# Fitting an antibody to a helix and its neighbouring strands

The surface covered by this antibody Fv runs from a helix, across a patch of glutamates, onto nearby strands, with a second helix at its edge. It belongs to the bacterial nucleoid-associated protein BK004_00555.

Target sequence: MFNKLKQFKDLRSQAKTLQSALAEETVEVEKDGVTITMNGNQEITAVDVSPSLLSPEKKQQLESAIKTANTSAIEKTKRIMAKKMQSMGGLEGLGLK

Starting Fv: VH: EVQLQQSGAELVKPGASVKLSCTASGFTPTVPTIHWVKQRPEKGLEWIGRISILLGITKYDPKFQDKATITADTSSNTAYLQLSSLTSEDTAVYYCAGSKQQPLVYWGQGTTLTVSS VL: DIQMTQSPASLSASVGETVTITCRASGNIGNQLAWYQQKQGKSPQLLVYNANKLADGVPSRFSGSGSGTQYSLKINSLQPEDFGSYYCQHYVSTYYTFGGGTKLEIK

In silico complex, binder last:
Amino acid sequence: MFNKLKQFKDLRSQAKTLQSALAEETVEVEKDGVTITMNGNQEITAVDVSPSLLSPEKKQQLESAIKTANTSAIEKTKRIMAKKMQSMGGLEGLGLK
Amino acid sequence: EVQLQQSGAELVKPGASVKLSCTASGFTPTVPTIHWVKQRPEKGLEWIGRISILLGITKYDPKFQDKATITADTSSNTAYLQLSSLTSEDTAVYYCAGSKQQPLVYWGQGTTLTVSS
Amino acid sequence: DIQMTQSPASLSASVGETVTITCRASGNIGNQLAWYQQKQGKSPQLLVYNANKLADGVPSRFSGSGSGTQYSLKINSLQPEDFGSYYCQHYVSTYYTFGGGTKLEIK
């Protein structure tokens, strides 16, 4: 009973520690006048849109740039975790078993 | 309560190296990203760089990339700033600071480094 | 690579006055801006983050505003404990850059 409860507490604490560390790691991607800043938990923390995209004639360009920037930002955040797992020998280094 | 404790003042000669430390305590559940900041009176605050203690990821201001090396010891929650080839321009107070979702929320007391011949 | 231009470099004001300090970024920083206060002989302390959010324990006479490339720190009803140095800082793209600072002196 106590060993399983301690294991759940340790795992929850390790997950929170990792989430807090990943929240401090950001990537920035710029595509066609849209800049997205995303943290290691894949949360968008900032969006900047060039004023040149703020007209009806630019709607499709803006929508495409947002989609492309978001996809690229997600890919970059995955590389942060992949790099850490490689340097630490996989899930054991993150305390996940 | 979160605290950052820095190592004591240093008096060193030009051309030497020095290693300053910053130990973090009181974190639950966070392990901080530690930043180093230089302060000379005429230049104000200058960001040197940072390290994620857990992840080992570093970033530097380009002006300091050949001057400073930031490392960490995860087991002691300690970050280090090593400064090489010291000159009088390196005389300053050096702060460590901990970010929380970007802004520098936690600050150490500062370490005075004096480079004198 | 975004530079911060802070003004004025120094400012004299009397207790009870309202002062405004400004920062201009060389590019859009998307409200990723903090303000710090440093009293003489002390470590800096966070006042404002994300352009307009007060840090815990900061008196409401402090306020931040701005967007894009233009940001301001306003201090209403200046108190004796408010003199010292003030710094803006962006934290865009995992790089942190401070403004040049503003020394606030009591007249």
């Amino acid at each position: 009973m106590f060993n399983k409860l301690k294991q759940f507490k340790d795992l929850r604490s390790q997950a929170k520690t990792l989430q807090s560390a990943l929240a401090e790691e950001t990537v920035e991607v710029e595509k066609d006048g849209v800049t997205i800043t995303m943290n290691g938990n894949q949360e968008i923390t900032a969006v900047d849109v060039s004023p040149s995209l703020l007209s009806p004639e630019k709607k499709q360009q803006l929508e495409s740039a947002i989609k492309t920037a978001n996809t690229s930002a997600i890919e970059k955040t995955k590389r942060i975790m992949a790099k850490k797992m490689q340097s630490m020998g996989g899930l054991e280094g993150l305390g996940l078993k | 309560e979160v605290q950052l404790q820095q190592s004591g003042a240093e008096l060193v000669k030009p051309g030497a190296s020095v290693k300053l430390s910053c130990t973090a305590s009181g974190f639950t559940p966070t392990v901080p990203t530690i930043h180093w900041v230089k302060q000379r009176p005429e230049k104000g605050l200058e960001w040197i760089g940072r390290i994620s203690i857990l992840l080992g990821i570093t970033k530097y201001d380009p002006k300091f990339q050949d001057k400073a090396t930031i490392t960490a010891d995860t087991s002691s929650n300690t970050a280090y700033l090593q400064l090489s080839s010291l000159t009088s321009e390196d005389t300053a107070v050096y702060y460590c600071a901990g970010s929380k979702q970007q802004p520098l929320v936690y600050w150490g007391q500062g370490t005075t480094l004096t480079v004198s011949s | 690579d975004i530079q911060m231009t802070q003004s004025p470099a120094s400012l004299s004001a009397s207790v009870g006055e309202t002062v405004t300090i400004t920062c201009r970024a060389s590019g859009n920083i998307g409200n990723q801006l903090a303000w710090y206060q440093q009293k003489q002989g002390k470590s800096p302390q966070l006042l404002v983050y994300n352009a307009n959010k007060l840090a815990d324990g900061v008196p409401s006479r402090f306020s931040g505003s701005g967007s894009g490339t233009q940001y301001s720190l306003k201090i209403n009803s200046l108190q004796p404990e408010d003199f010292g140095s003030y710094y803006c800082q962006h934290y865009v793209s995992t790089y942190y850059t401070f403004g040049g600072g503003t020394k606030l002196e009591i007249k």

Every structure here, and every verdict on whether binding improves, weakens or holds, is computed rather than measured. Numbering is sequential along each chain. Binder residues are marked heavy-chain or light-chain, and each variant is compared with the parent sequence, the best design so far.

## The heavy-chain loops along the helix

Problem: Heavy-chain Leu55 rests on target Ala21 and Lys84, and heavy-chain Ile57 on target Glu25. Heavy-chain Gln101 and Gln102 hydrogen-bond through their backbones to target Glu24, and the latter also bonds to the backbone of target Ala23. What do heavy-chain L55T, I57F, Q101L and Q102G do?

Solution: The variant comes out far behind in the prediction, with no reliable binding pose. Lost nonpolar contact at heavy-chain position 55 may contribute, but the four substitutions cannot be separated.

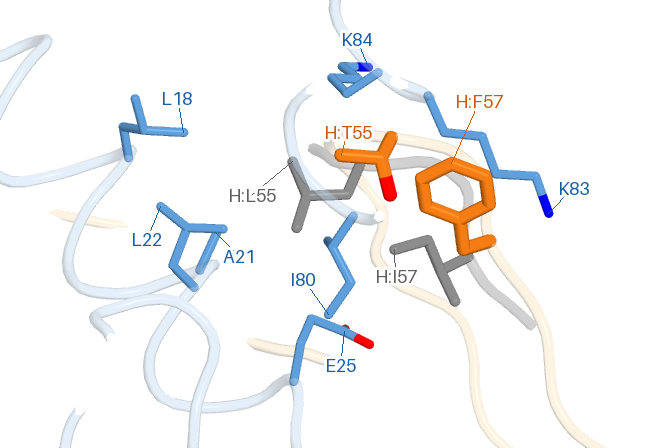
Heavy-chain L55T and I57F on the parent pose near target Ala21, Glu25 and Lys84, with old side chains gray, new ones orange and target residues blue. In every panel, a dashed line is a polar contact in that particular model; the text counts only contacts that most of the models share.

Problem: Heavy-chain Ser52 only grazes target Ala21 and Glu25, while heavy-chain Thr28 makes no lasting contact. How do heavy-chain T28L and S52N fare?

Solution: They come out ahead in the prediction and are carried forward. Heavy-chain Asn52 hydrogen-bonds to the backbone of target Ala21 and both bonds to and lies against target Glu25. Its longer reach and amide group probably explain the gain, although T28L is not tested separately. Meanwhile, heavy-chain Thr33 and Ser99 loosen from target Glu24, and heavy-chain Gln102 loses its bond to target Ala23.

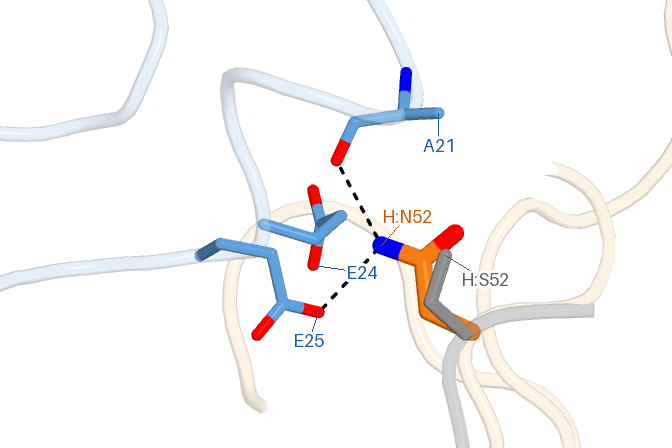
Heavy-chain S52N beside target Ala21, Glu24 and Glu25.

Problem: Heavy-chain Arg50 forms a salt bridge with target Glu25, which heavy-chain Ile57 also touches. Heavy-chain Leu54 covers target Thr17, Leu18 and Ala21, its backbone bonding to target Lys84. What follows from heavy-chain R50T, L54D and I57L?

Solution: In the prediction this variant falls far behind, and its placement is uncertain. Removing a salt bridge and putting a charge on a largely nonpolar patch are both plausible costs.

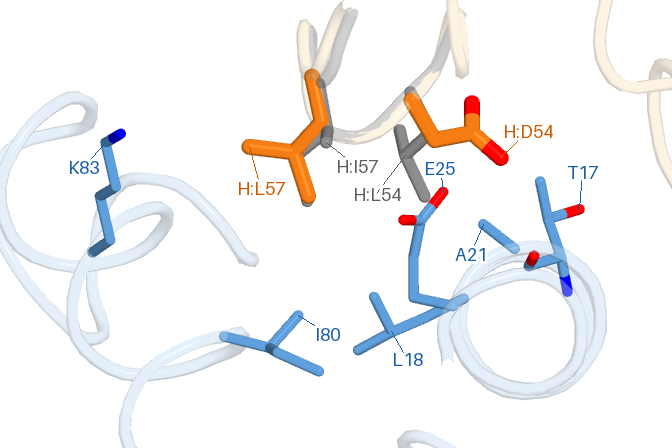
Heavy-chain L54D and I57L on the parent pose, near target Leu18, Ala21 and Glu25.

Problem: Heavy-chain Asn52 links target Ala21 and Glu25, whereas heavy-chain Lys100 just brushes target Ser20 and Glu24. Where do heavy-chain N52H and K100N leave the design?

Solution: It lands far behind in the prediction, without a dependable pose. Histidine can hydrogen-bond, but its ring may not reproduce the amide's geometry. Losing a positive charge near the glutamates could also matter.

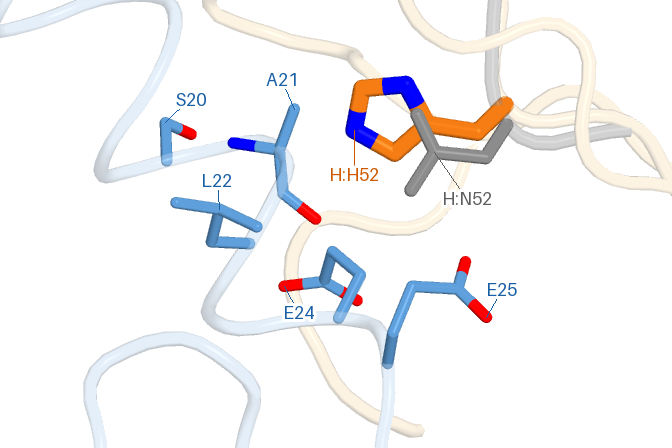
Heavy-chain N52H on the parent pose, near target Ala21 and Glu25.

Problem: Heavy-chain Asn52 and Leu54 meet around target Ala21, and heavy-chain Ser99 lightly touches target Glu24. What happens with heavy-chain N52K, L54F and S99L?

Solution: The prediction puts the variant far behind and finds no convincing pose. All three side chains grow, so crowding may outweigh any attraction between lysine and the glutamates.

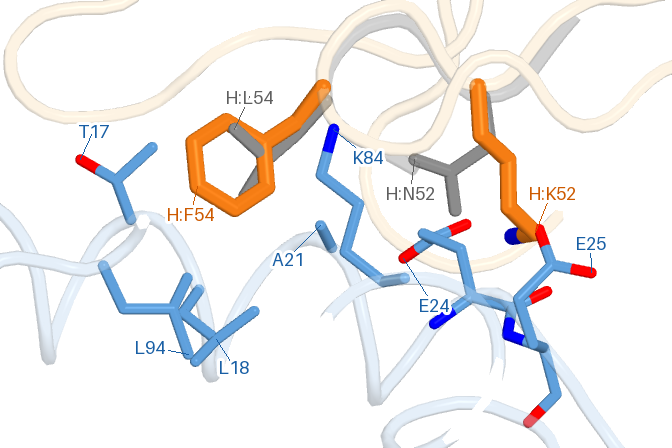
Heavy-chain L54F and N52K on the parent pose, near target Leu18, Ala21 and Glu25.

## The glutamates and their flanks

Problem: Heavy-chain Arg50 and Asn52 hold target Glu25, heavy-chain Leu54 lies on the helix, and light-chain Ser93 skims target Glu28. What comes of heavy-chain R50G, N52T and L54Y with light-chain S93M?

Solution: This combination comes out far behind in the prediction, with no trustworthy pose. Glycine cannot form the salt bridge, and threonine may be too short to replace asparagine, so target Glu25 probably loses its polar partners.

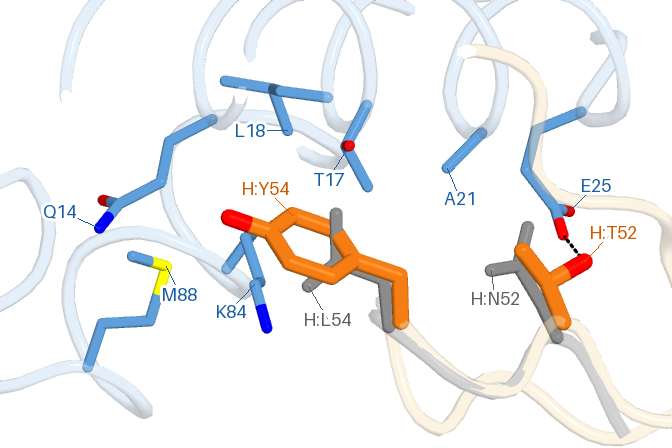
Heavy-chain L54Y and N52T with target Thr17, Leu18, Ala21 and Glu25.

Problem: Heavy-chain Arg50 pairs with target Glu25, and the backbone of heavy-chain Gln101 with target Glu24. Heavy-chain Lys100 grazes target Ser20 and Glu24, and light-chain Thr94 grazes target Glu24 and Thr26. How do heavy-chain R50Y, K100R and Q101F perform with light-chain T94K?

Solution: They finish far behind in the prediction, although contacts persist. Heavy-chain Tyr50 touches and hydrogen-bonds to target Glu25, heavy-chain Phe101 keeps the backbone bond, and the new positive side chains make only glancing contact. Heavy-chain Pro32 even gains contact with target Ala21, and heavy-chain Ser99 a bond to target Glu24. A neutral hydrogen bond may be a poor replacement for the salt bridge.

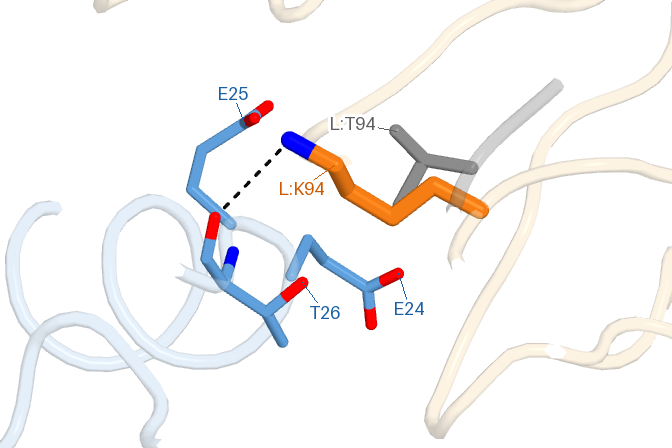
Light-chain T94K beside target Glu24, Glu25 and Thr26.

Problem: Heavy-chain Pro32 sits against target Glu24, which heavy-chain Thr33 and Lys100 only brush, and heavy-chain Ile57 leans on target Glu25. What is the effect of heavy-chain P32L, T33K, I57R and K100Y?

Solution: The variant trails far behind in the prediction and cannot be placed reliably. Positive charges might suit glutamates, but added bulk and the loss of a rigid proline may disturb the loops.

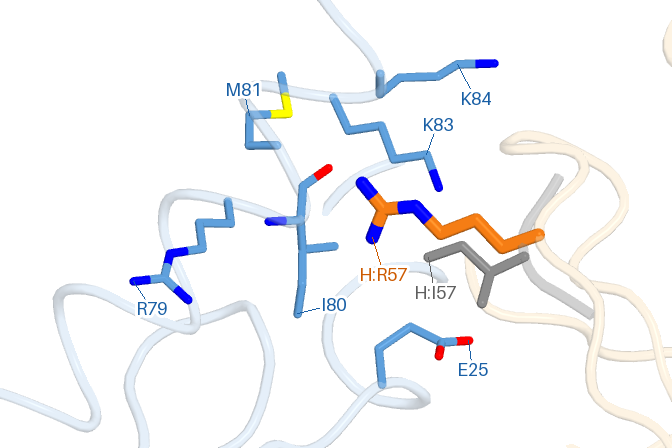
Heavy-chain I57R on the parent pose, near target Glu25, Ile80 and Lys84.

Problem: Heavy-chain Leu54 and Leu55 together cover target Thr17, Leu18, Ala21, Leu22 and Lys84. How does this patch respond to heavy-chain L54D and L55K?

Solution: The pair comes out far behind in the prediction, with no settled pose. Only these leucines change, so at least one matters. Charged groups here would probably shed water without enough compensation.

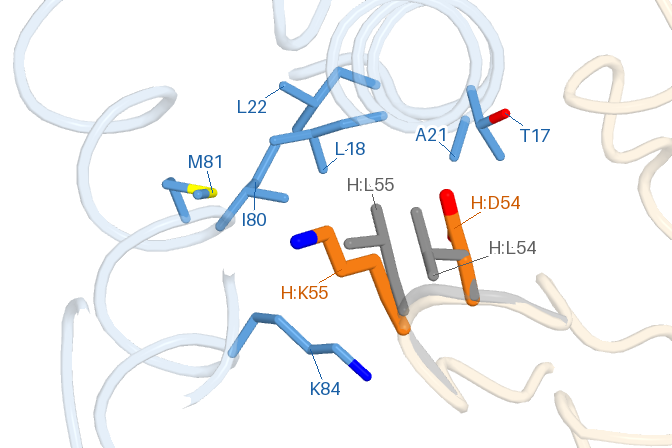
Heavy-chain L54D and L55K on the parent pose, near target Leu18, Ala21, Leu22 and Lys84.

## Across the helix and the strands

Problem: Heavy-chain Gln102 now only skims target Glu24, light-chain Ser93 skims target Glu28, and light-chain Gly30 has no steady partner. What do heavy-chain Q102G and light-chain G30N and S93I bring?

Solution: The variant comes out ahead in the prediction and becomes the parent sequence. Light-chain Ile93 brushes target Thr26 and Glu28, while the other new residues make no lasting contact. Heavy-chain Pro29 and Asn52 gain packing against target Lys16 and Ala21, respectively, so the benefit may be indirect. Q102G also appears in the first variant, a reminder that a group's outcome need not apply to each member.

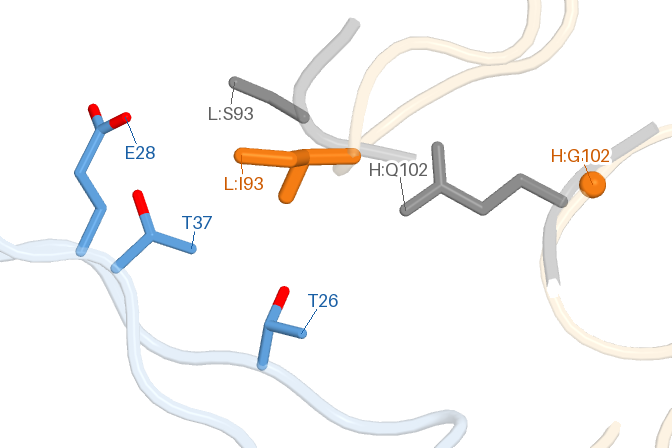
Light-chain S93I and heavy-chain Q102G with target Thr26, Glu28 and Thr37.

Problem: Heavy-chain Pro29 rests on target Lys16 and Thr17, and heavy-chain Leu55 on target Ala21 and Leu22. Heavy-chain Gln101 holds target Glu24, which heavy-chain Lys100 grazes. What about heavy-chain P29Y, L55D, K100Y and Q101R?

Solution: These end far behind in the prediction, lacking a credible pose. Aspartate on the nonpolar patch is one suspect, as other departures from heavy-chain Leu55 also fare badly.

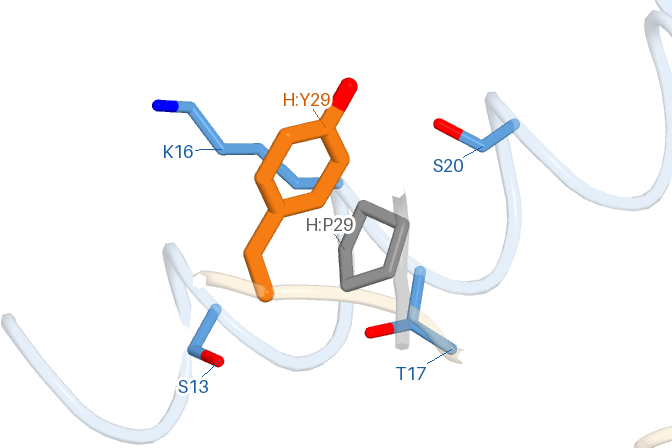
Heavy-chain P29Y on the parent pose, near target Lys16, Thr17 and Ser20.

Problem: Heavy-chain Thr33 scarcely reaches target Glu24, and heavy-chain Ile53, heavy-chain Pro103 and light-chain Gln32 currently lack stable contacts. How do heavy-chain T33A, I53L and P103I fare with light-chain Q32L?

Solution: The prediction places them ahead, and all four enter the parent sequence. Heavy-chain Ala33 settles against target Glu24 and light-chain Leu32 against target Thr45, while the other two stay off the target. Hydrogen bonds form from heavy-chain Ser99 and the heavy-chain Gly102 backbone to target Glu24, and from light-chain Asn28 to target Asp48, although some packing on target Ala21 and Leu22 is lost. The smaller alanine may let the glutamate sit closer to its partners.

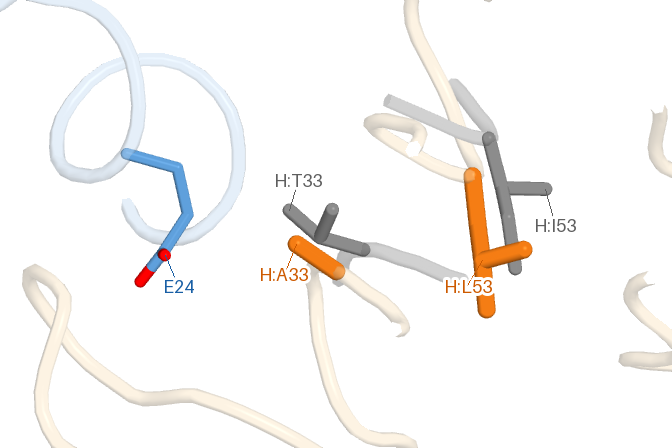
Heavy-chain T33A and I53L with target Glu24.

## The helical face and its rim

Problem: Heavy-chain Ala33 touches target Glu24. Heavy-chain Leu55 lies on target Ala21, its backbone bonded to target Lys84. What results from heavy-chain A33N and L55Y?

Solution: The variant drops far behind in the prediction, and no clear pose emerges. Both replacements are larger and more polar, and either could spoil a close fit.

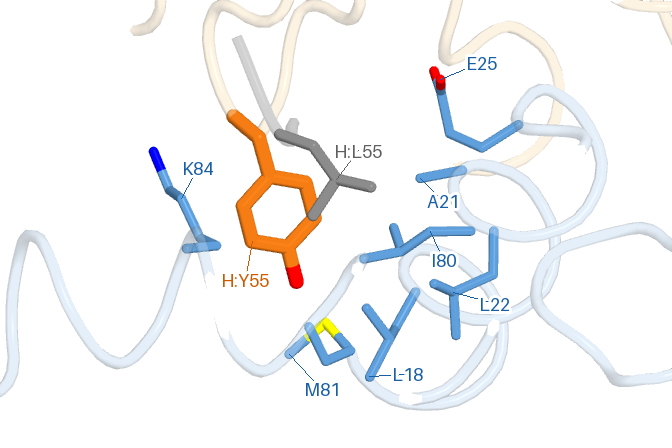
Heavy-chain L55Y on the parent pose, near target Ala21, Leu22 and Lys84.

Problem: Heavy-chain Pro29, Ile34 and Gly56 have no consistent target contact in the current parent sequence. What do heavy-chain P29A, I34M and G56L change?

Solution: The variant comes out about level in the prediction, so the parent sequence stays. Of the new residues, only heavy-chain Leu56 reaches the target, brushing its Lys84. These positions probably contribute little directly.

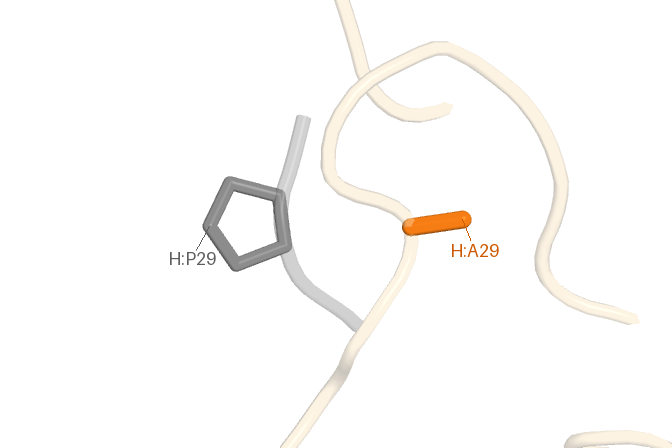
Heavy-chain P29A, with the old binder laid onto the new pose and no target residue near enough to draw.

## From the helices to the strands

Problem: Heavy-chain Leu54 covers the helix, heavy-chain Ile57 meets target Glu25, the heavy-chain Gly102 backbone bonds to target Glu24, and light-chain Leu32 touches target Thr45. Where do heavy-chain L54F, I57P and G102D with light-chain L32F lead?

Solution: They leave the design far behind in the prediction, its pose unresolved. The rings may crowd the surface, proline may distort its loop, and aspartate may repel target Glu24.

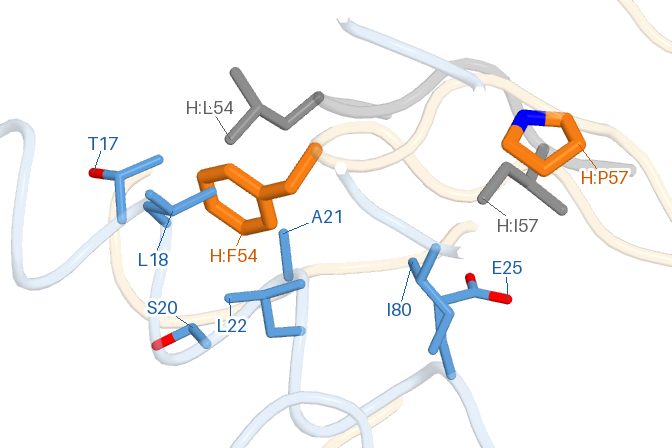
Heavy-chain L54F and I57P on the parent pose, near target Leu18, Ala21 and Glu25.

Problem: Heavy-chain Ser99 and Gly102 hydrogen-bond to target Glu24, heavy-chain Leu55 rests on target Ala21, and light-chain Val92 grazes target Thr26 and Thr37. What follows heavy-chain L55W, S99A and G102E with light-chain V92I?

Solution: In the prediction the variant comes out far behind, with no reliable placement. Removing a hydroxyl and adding negative charge probably both disfavor target Glu24, and tryptophan may be too large for the helical patch.

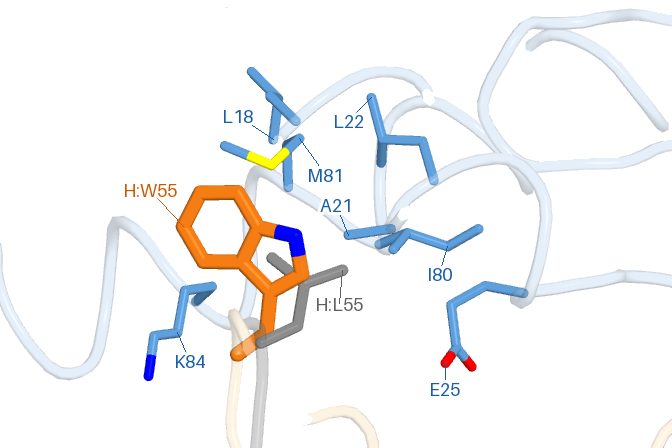
Heavy-chain L55W on the parent pose, near target Ala21, Ile80 and Lys84.

Problem: The heavy-chain Gln101 backbone bonds to target Glu24, and light-chain Ile93 now lies along target Thr26, Val27 and Glu28. How do heavy-chain Q101N and light-chain I93T compare?

Solution: They finish roughly even in the prediction and are not carried forward. Heavy-chain Asn101 keeps the backbone bond, which needs no particular side chain. Light-chain Thr93 only skims the strand, but light-chain Thr94 gains packing against target Thr26, perhaps compensating.

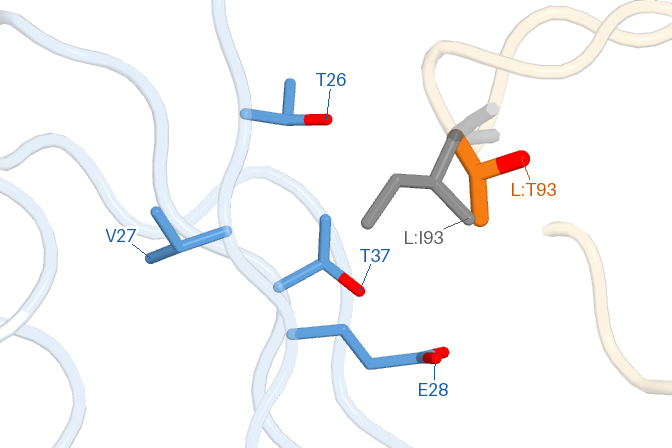
Light-chain I93T beside target Thr26, Val27 and Glu28.

## The whole interface

The best design carries heavy-chain T28L, T33A, S52N, I53L, Q102G and P103I with light-chain G30N, Q32L and S93I. It comes out far ahead of the start in the prediction, with moderate confidence in its modelled interface.

Final Fv: VH: EVQLQQSGAELVKPGASVKLSCTASGFLPTVPAIHWVKQRPEKGLEWIGRINLLLGITKYDPKFQDKATITADTSSNTAYLQLSSLTSEDTAVYYCAGSKQGILVYWGQGTTLTVSS VL: DIQMTQSPASLSASVGETVTITCRASGNINNLLAWYQQKQGKSPQLLVYNANKLADGVPSRFSGSGSGTQYSLKINSLQPEDFGSYYCQHYVITYYTFGGGTKLEIK

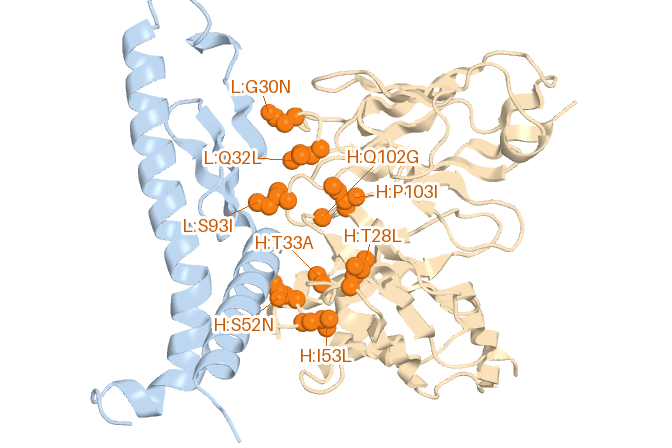
The final complex, with the target pale blue, the binder pale orange and side chains that differ from the start as orange spheres.

On the helix, the predictions favor medium-sized aliphatic side chains, with heavy-chain Leu54 and Leu55 around target Ala21. At target Glu25 they favor the positive charge of heavy-chain Arg50, the amide of heavy-chain Asn52 and packing from heavy-chain Ile57. Target Glu24 appears to suit compact neighbours, heavy-chain Pro32 and Ala33, with hydrogen bonds from heavy-chain Ser99 and the backbone at heavy-chain positions 101 and 102.

On the strands, light-chain Asn28 and Asn30 bond to target Asp48 and the target Val47 backbone, respectively. Light-chain Leu32 and Ile93 add packing, although the latter seems replaceable.

The predictions argue against charged or aromatic residues at heavy-chain positions 54 and 55, replacing heavy-chain Arg50 or Asn52, enlarging heavy-chain Ala33, and placing acids at heavy-chain position 102. Because every variant combines substitutions, each of these preferences remains an inference.